The target is LYR motif-containing protein 5A from the leotiomyceta fungi. Its site is a mostly helical surface with an adjoining loop, where hydrophobic side chains lie among charged ones.

Target sequence: MSSSTSLRHQVIRIYKELLYLGREYPLGYDYFRPRLHKAFSSKANLTSETEIKKGIESAEYVKKEIEALYYLKRYRALKQRYSTPQ

Starting 73-residue minibinder: ESDLTELRLGAKYHLEADYLEMQLRKDPSPSTRKKVKKSLDKIKREVDKIENEDLRGELQADVKEVEDMLAAN

The two are predicted to dock like this:
Amino acid sequence: MSSSTSLRHQVIRIYKELLYLGREYPLGYDYFRPRLHKAFSSKANLTSETEIKKGIESAEYVKKEIEALYYLKRYRALKQRYSTPQ
Amino acid sequence: ESDLTELRLGAKYHLEADYLEMQLRKDPSPSTRKKVKKSLDKIKREVDKIENEDLRGELQADVKEVEDMLAAN
């Protein structure tokens, strides 16, 4: 009962977090946003608690991997800036 | 081939292509070009298997940009 409401909050939270990450997405926000929307829209069909949990886990995993890639991108940008006379 | 996997792959392959570009810019030696070509061929094969047309097209453009850099030398 309450886990269904809690799962809904978790879905909304992770969706908003991924939207925010999409602002720096390498292929652009216009690519990221519609695709993220489609991924979460297909989960809107799910009524199974197990399926919803799997979707949340996948979304959290993708979030962590994209964050790691952004760290790598920033690291590479800093190295390039460091070697540039500024 | 999940929707979320495609988002991860998009970030991954774009950043790999960008890194290859940076390597060529930093050191255009024949040794680096050979390594970049090998890595690029691998990325190209994986990108070509992507079903989503928008993702595939974006990443193929990134691959082509590196290919053009290799061909220019």

The binder meets the site mainly through its first helix, and every swap is made on the binder. All structures and binding changes are computed predictions, not laboratory measurements.

## Candidate 1

With p.Asp3Leu and p.Leu7Phe in helix 1, predicted binding is far down against the starting design. Originally, binder Asp3 touches target Ala39, while Leu7 nestles among target Tyr25, Tyr31, Phe32, Arg35 and Leu36. The variant has no reliable pose. Phenylalanine may crowd this pocket, but the two effects cannot be separated.

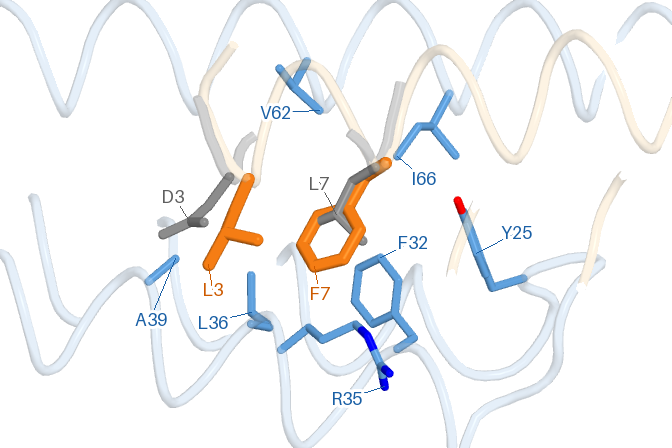
The p.Leu7Phe and p.Asp3Leu swaps, with old side chains gray, new ones orange, and target residues including Tyr25, Phe32 and Ala39 blue. The close-ups each come from a single predicted structure, whose polar contacts are dashed; a bond that most other predictions lack is treated as absent in the text.

## Candidate 2

The p.Leu15Arg variant's modelled engagement with the target intensifies greatly. Midway along helix 1, leucine contacts target Pro26, Leu69 and Lys73. Arginine instead forms a salt bridge with target Glu65 and lies against Ala68 and Leu69, while binder Ala11 and Lys12 also gain contact with that glutamate. A positive tip on a long aliphatic stem seems to suit this mixed surface. This becomes the running best.

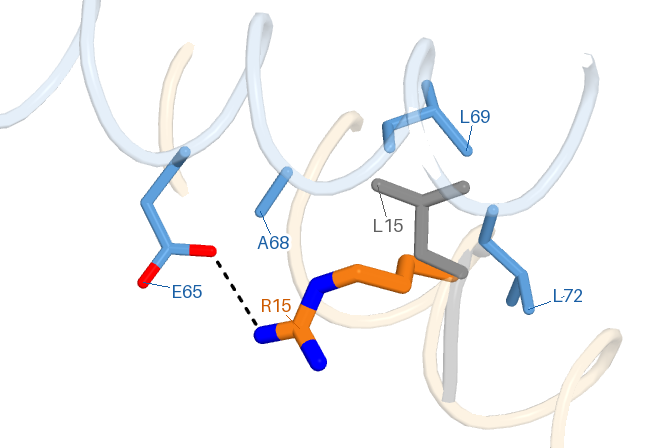
The p.Leu15Arg swap with target Glu65, Ala68 and Leu69, the old binder overlaid on the new pose.

## Candidate 3

Carrying p.Glu21Trp and p.Glu58Ile, the modelled complex appears much less stable than the running best. In helix 1, binder Glu21 gives up a salt bridge with target Arg76 for simple packing. In helix 3, Ile58 keeps target Leu27 and adds Pro26. The lost charge pair plausibly outweighs the added nonpolar contact.

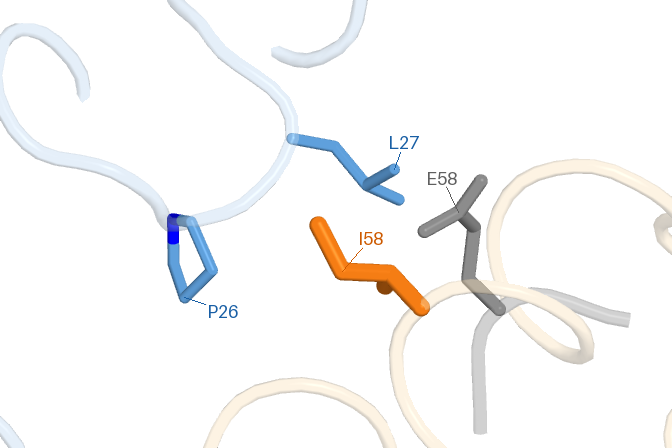
The p.Glu58Ile swap beside target Pro26 and Leu27.

## Candidate 4

The variant with p.Leu4Val and p.Leu7Ala is predicted to be a far weaker binder than the running best. Binder Leu4 normally rests on target Ala39, Ser58, Ala59 and Val62, next to the pocket that holds binder Leu7. Shortening both leaves no dependable pose, probably because too much hydrophobic packing is removed.

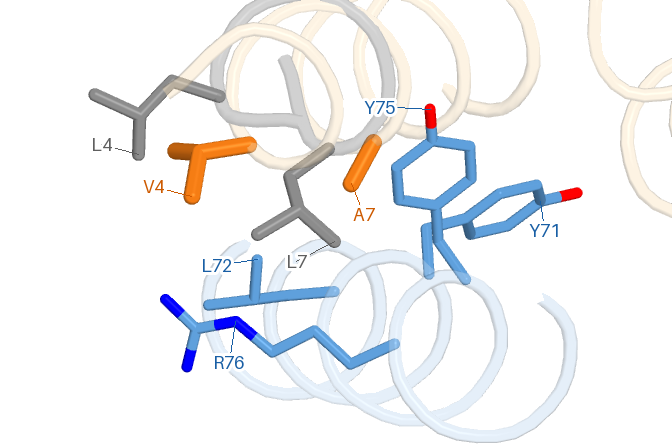
The p.Leu7Ala and p.Leu4Val swaps with target Tyr71, Leu72 and Tyr75, the old binder overlaid on the new pose.

## Candidate 5

The computed outcome of p.Leu7Trp is a strongly destabilized complex. Leucine fits between target Tyr25, Phe32 and their neighbours, whereas the tryptophan variant cannot be placed with confidence. The pocket is probably too small for an indole ring.

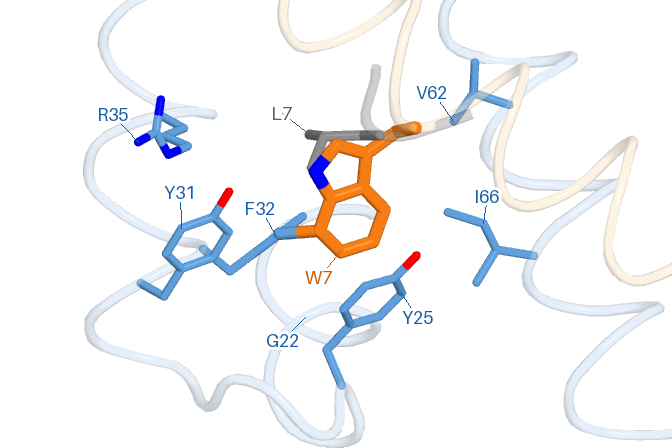
The p.Leu7Trp swap with target Tyr25, Tyr31, Phe32 and Arg35.

## Candidate 6

With p.Arg15Leu and p.Met22Lys, predicted binding drops far below the running best. The salt bridge to target Glu65 disappears and the pose shifts. Late in helix 1, binder Met22 covers target Leu72, Tyr75 and Arg76, but lysine finds no lasting partner. Candidate 2 suggests that losing the arginine is costly by itself.

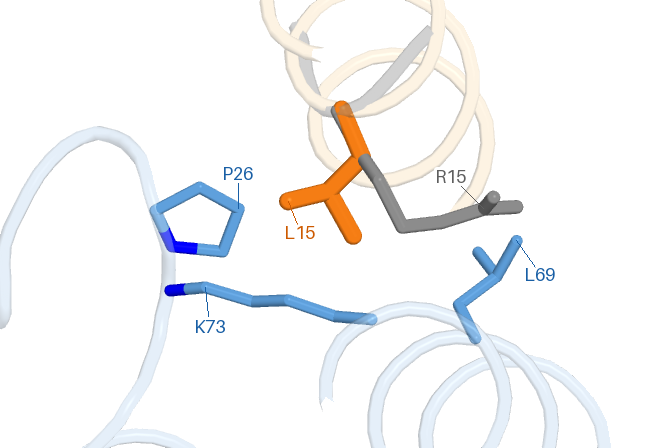
The p.Arg15Leu swap with target Pro26, Leu69 and Lys73, the old binder overlaid on the new pose.

## Candidate 7

The p.Glu21Tyr variant's engagement is expected to fade sharply. Tyrosine only grazes target Arg76, where glutamate makes a salt bridge, and binder Asp18 loses its backbone hydrogen bond to the same arginine. This single swap supports a preference for negative charge at binder position 21.

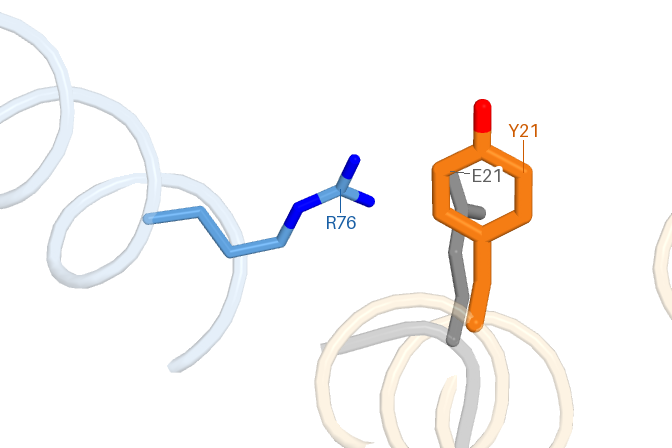
The p.Glu21Tyr swap beside target Arg76.

## Candidate 8

Carrying p.Asp3Glu and p.Arg15Asp, the computed complex appears far less stable than the running best. Binder Glu3 gains a salt bridge with target Lys38, and binder Asp15 pairs with target Arg76. These new pairs apparently cannot replace the arginine's hold on target Glu65, Ala68 and Leu69.

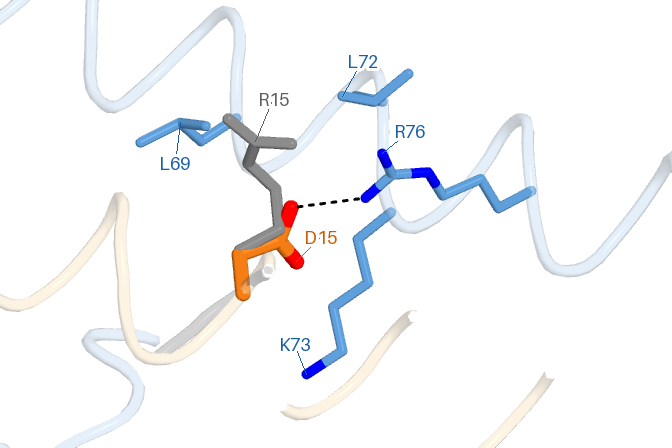
The p.Arg15Asp swap with target Leu69, Lys73 and Arg76, the old binder overlaid on the new pose.

## Candidate 9

The p.His14Met variant is about level with the running best in predicted binding. Both side chains reach from helix 1 to target Pro26 and Leu69. Methionine adds target Leu27, but binder Leu4 and Lys12 lose some contact. The position seems to accept either residue, and histidine stays.

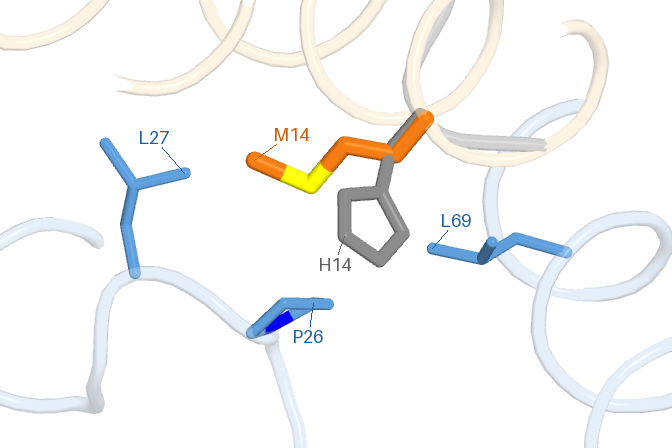
The p.His14Met swap with target Pro26, Leu27 and Leu69.

## Candidate 10

With p.Ala11Val, predicted binding falls steeply from the running best. Alanine sits against target Glu65 and Ile66, and valine leaves the binder without a trustworthy pose. Its branched side chain probably prevents helix 1 from lying close to the target.

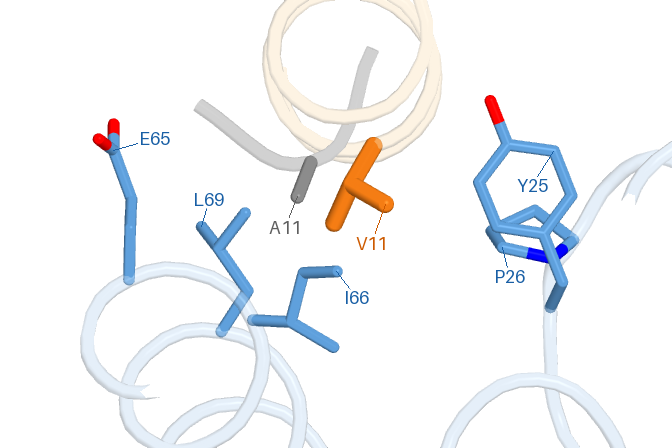
The p.Ala11Val swap with target Tyr25, Glu65 and Ile66.

## Candidate 11

The p.Met22Glu variant's modelled engagement fades greatly. Glutamate trades packing against target Leu72, Tyr75 and Arg76 for salt bridges with Arg76 and Lys79, and binder Asp18 loses its backbone hydrogen bond. Nonpolar coverage seems more valuable here than charge pairing.

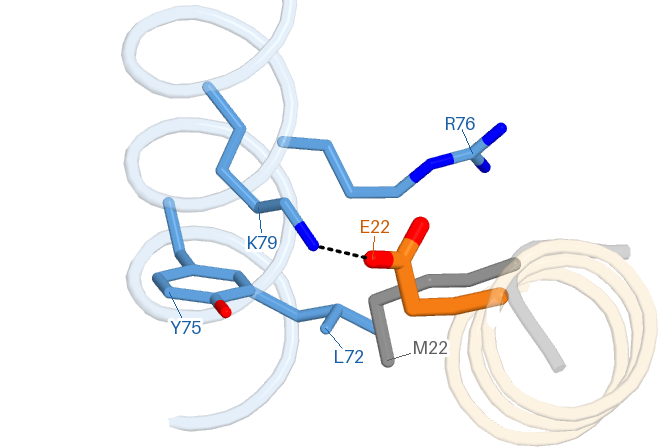
The p.Met22Glu swap with target Leu72, Tyr75, Arg76 and Lys79.

## Candidate 12

Carrying p.Leu7Arg and p.Glu58Phe, the predicted complex appears much less stable than the running best. No credible pose replaces the one in which binder Leu7 fills its pocket and Glu58 touches target Leu27. A long cation is probably ill suited to a hydrophobic pocket beside target Arg35, although neither swap is tested alone.

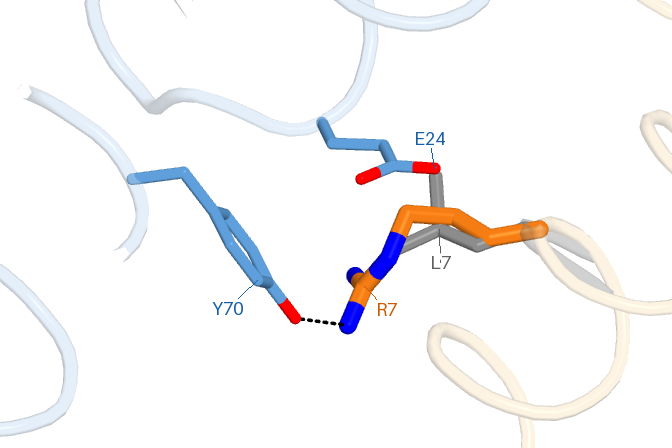
The p.Leu7Arg swap with target Glu24 and Tyr70, the old binder overlaid on the new pose.

## Candidate 13

The variant with p.Ser2Asp and p.Asn52Glu is predicted to be a stronger binder than the running best. Both positions lie in loops, and position 2 makes no consistent contact before or after. Binder Asn52 merely brushes target Tyr31 and Arg35, whereas glutamate hydrogen-bonds to Tyr31 and rests against it. Its longer reach may explain the gain. Both swaps are carried forward.

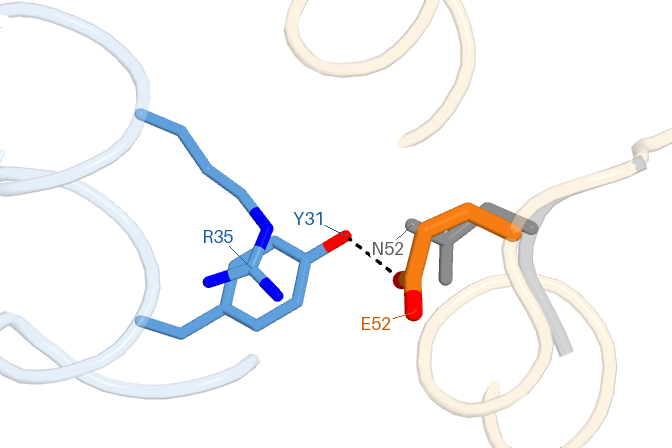
The p.Asn52Glu swap beside target Tyr31 and Arg35.

## Candidate 14

The computed outcome of p.Glu6Asn with p.Asp18Leu, both in helix 1, is a more stable complex. Position 6 only skims target Tyr25 in either form. Leu18 gives up aspartate's salt bridge and hydrogen bond to target Arg76, but spreads across target Leu72, Lys73 and Arg76. The aliphatic stems of these basic residues may suit leucine, though its contribution is not isolated. Both swaps join the running best.

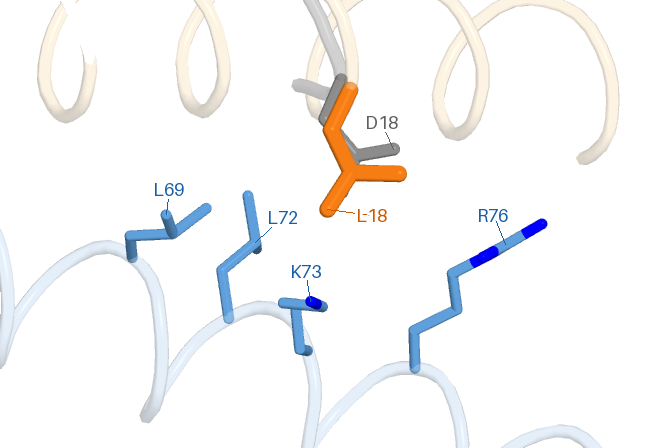
The p.Asp18Leu swap with target Leu72, Lys73 and Arg76.

## Candidate 15

With p.Glu52Phe and p.Glu58Val, predicted binding is down against the running best. Binder Glu52, which by now both hydrogen-bonds to target Tyr31 and pairs with Arg35, gives way to a phenylalanine with no persistent contact. Val58 still meets target Leu27, so the lost polar links are the likelier cause.

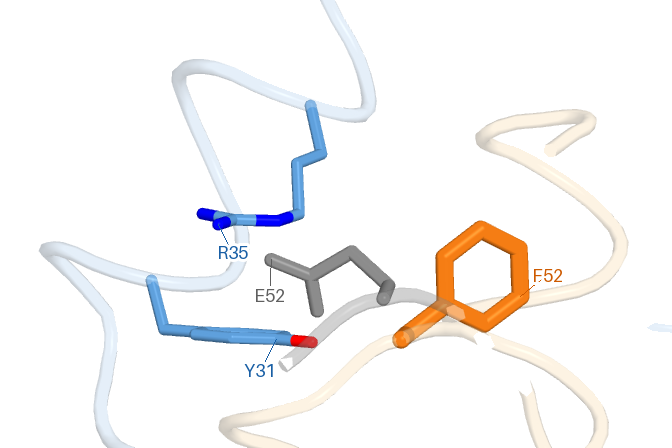
The p.Glu52Phe swap with target Tyr31 and Arg35.

## Candidate 16

With p.Leu7Met and p.Asp54Tyr, engagement is expected to remain about steady. Methionine keeps the backbone hydrogen bond to target Tyr25 and the packing with Phe32, Arg35 and Leu36, but no longer packs against either pocket tyrosine. In helix 3, Tyr54 turns marginal contacts with target Leu27 and Tyr31 into packing. The effects may offset each other, and neither swap is kept.

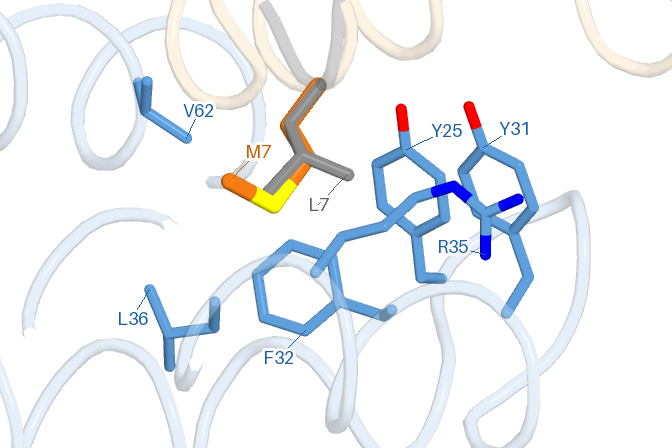
The p.Leu7Met swap with target Tyr25, Phe32, Arg35 and Leu36.

## Candidate 17

Carrying p.Leu7Glu, the modelled complex appears less stable than the running best. The backbone hydrogen bond to target Tyr25 survives, but packing with Tyr25, Tyr31 and Leu36 is lost. Glutamate seems small enough to enter the pocket, yet too polar to replace leucine.

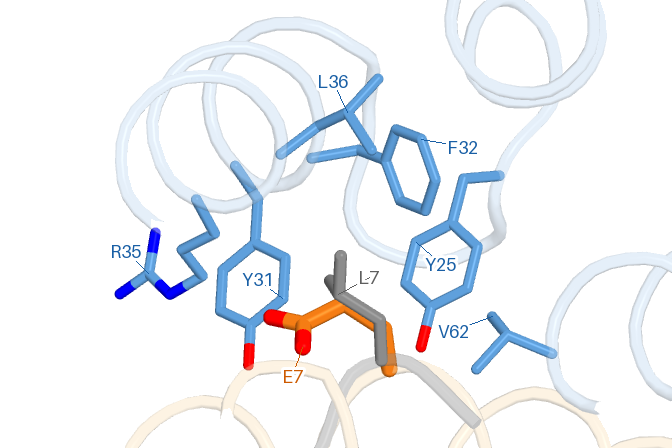
The p.Leu7Glu swap with target Tyr25, Phe32, Arg35 and Leu36.

## Overall best design

Candidate 14 is the overall best, with predicted binding far above the start. It carries p.Ser2Asp, p.Glu6Asn, p.Leu15Arg, p.Asp18Leu and p.Asn52Glu.

Final sequence: EDDLTNLRLGAKYHREALYLEMQLRKDPSPSTRKKVKKSLDKIKREVDKIEEEDLRGELQADVKEVEDMLAAN

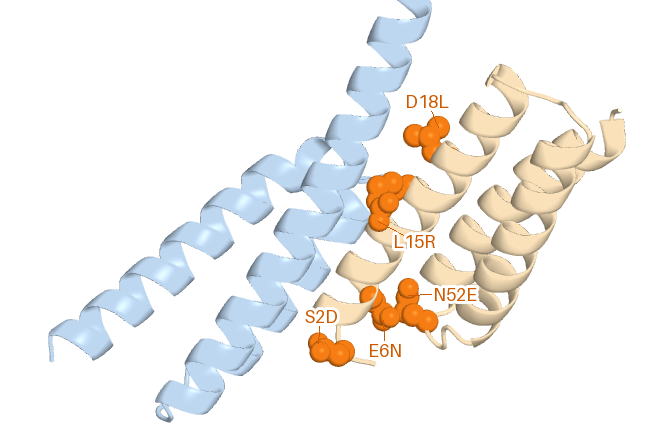
The final complex, with the target pale blue, the binder pale orange, and side chains that differ from the start as orange spheres.

## What the target wants

The predictions favor an interface carried by binder helix 1. Leu4 and Leu7 provide hydrophobic anchors, with Leu7 in the pocket around target Phe32, and a small Ala11 appears to allow close approach. Further along, they favor binder Arg15 against target Glu65, binder Glu21 against target Arg76, and nonpolar side chains at binder positions 22 and, less certainly, 18 over target Leu72. In the binder loop, Glu52 adds polar links to target Tyr31 and Arg35. Methionine is tolerated at binder position 14 and, alongside Tyr54, at position 7.

On the binder, the predictions disfavor bulky or charged residues at position 7, shortening positions 4 and 7 together, valine at 11, loss of Arg15, aromatics at 21 and probably 52, and charge at 22, even when that charge creates new salt bridges.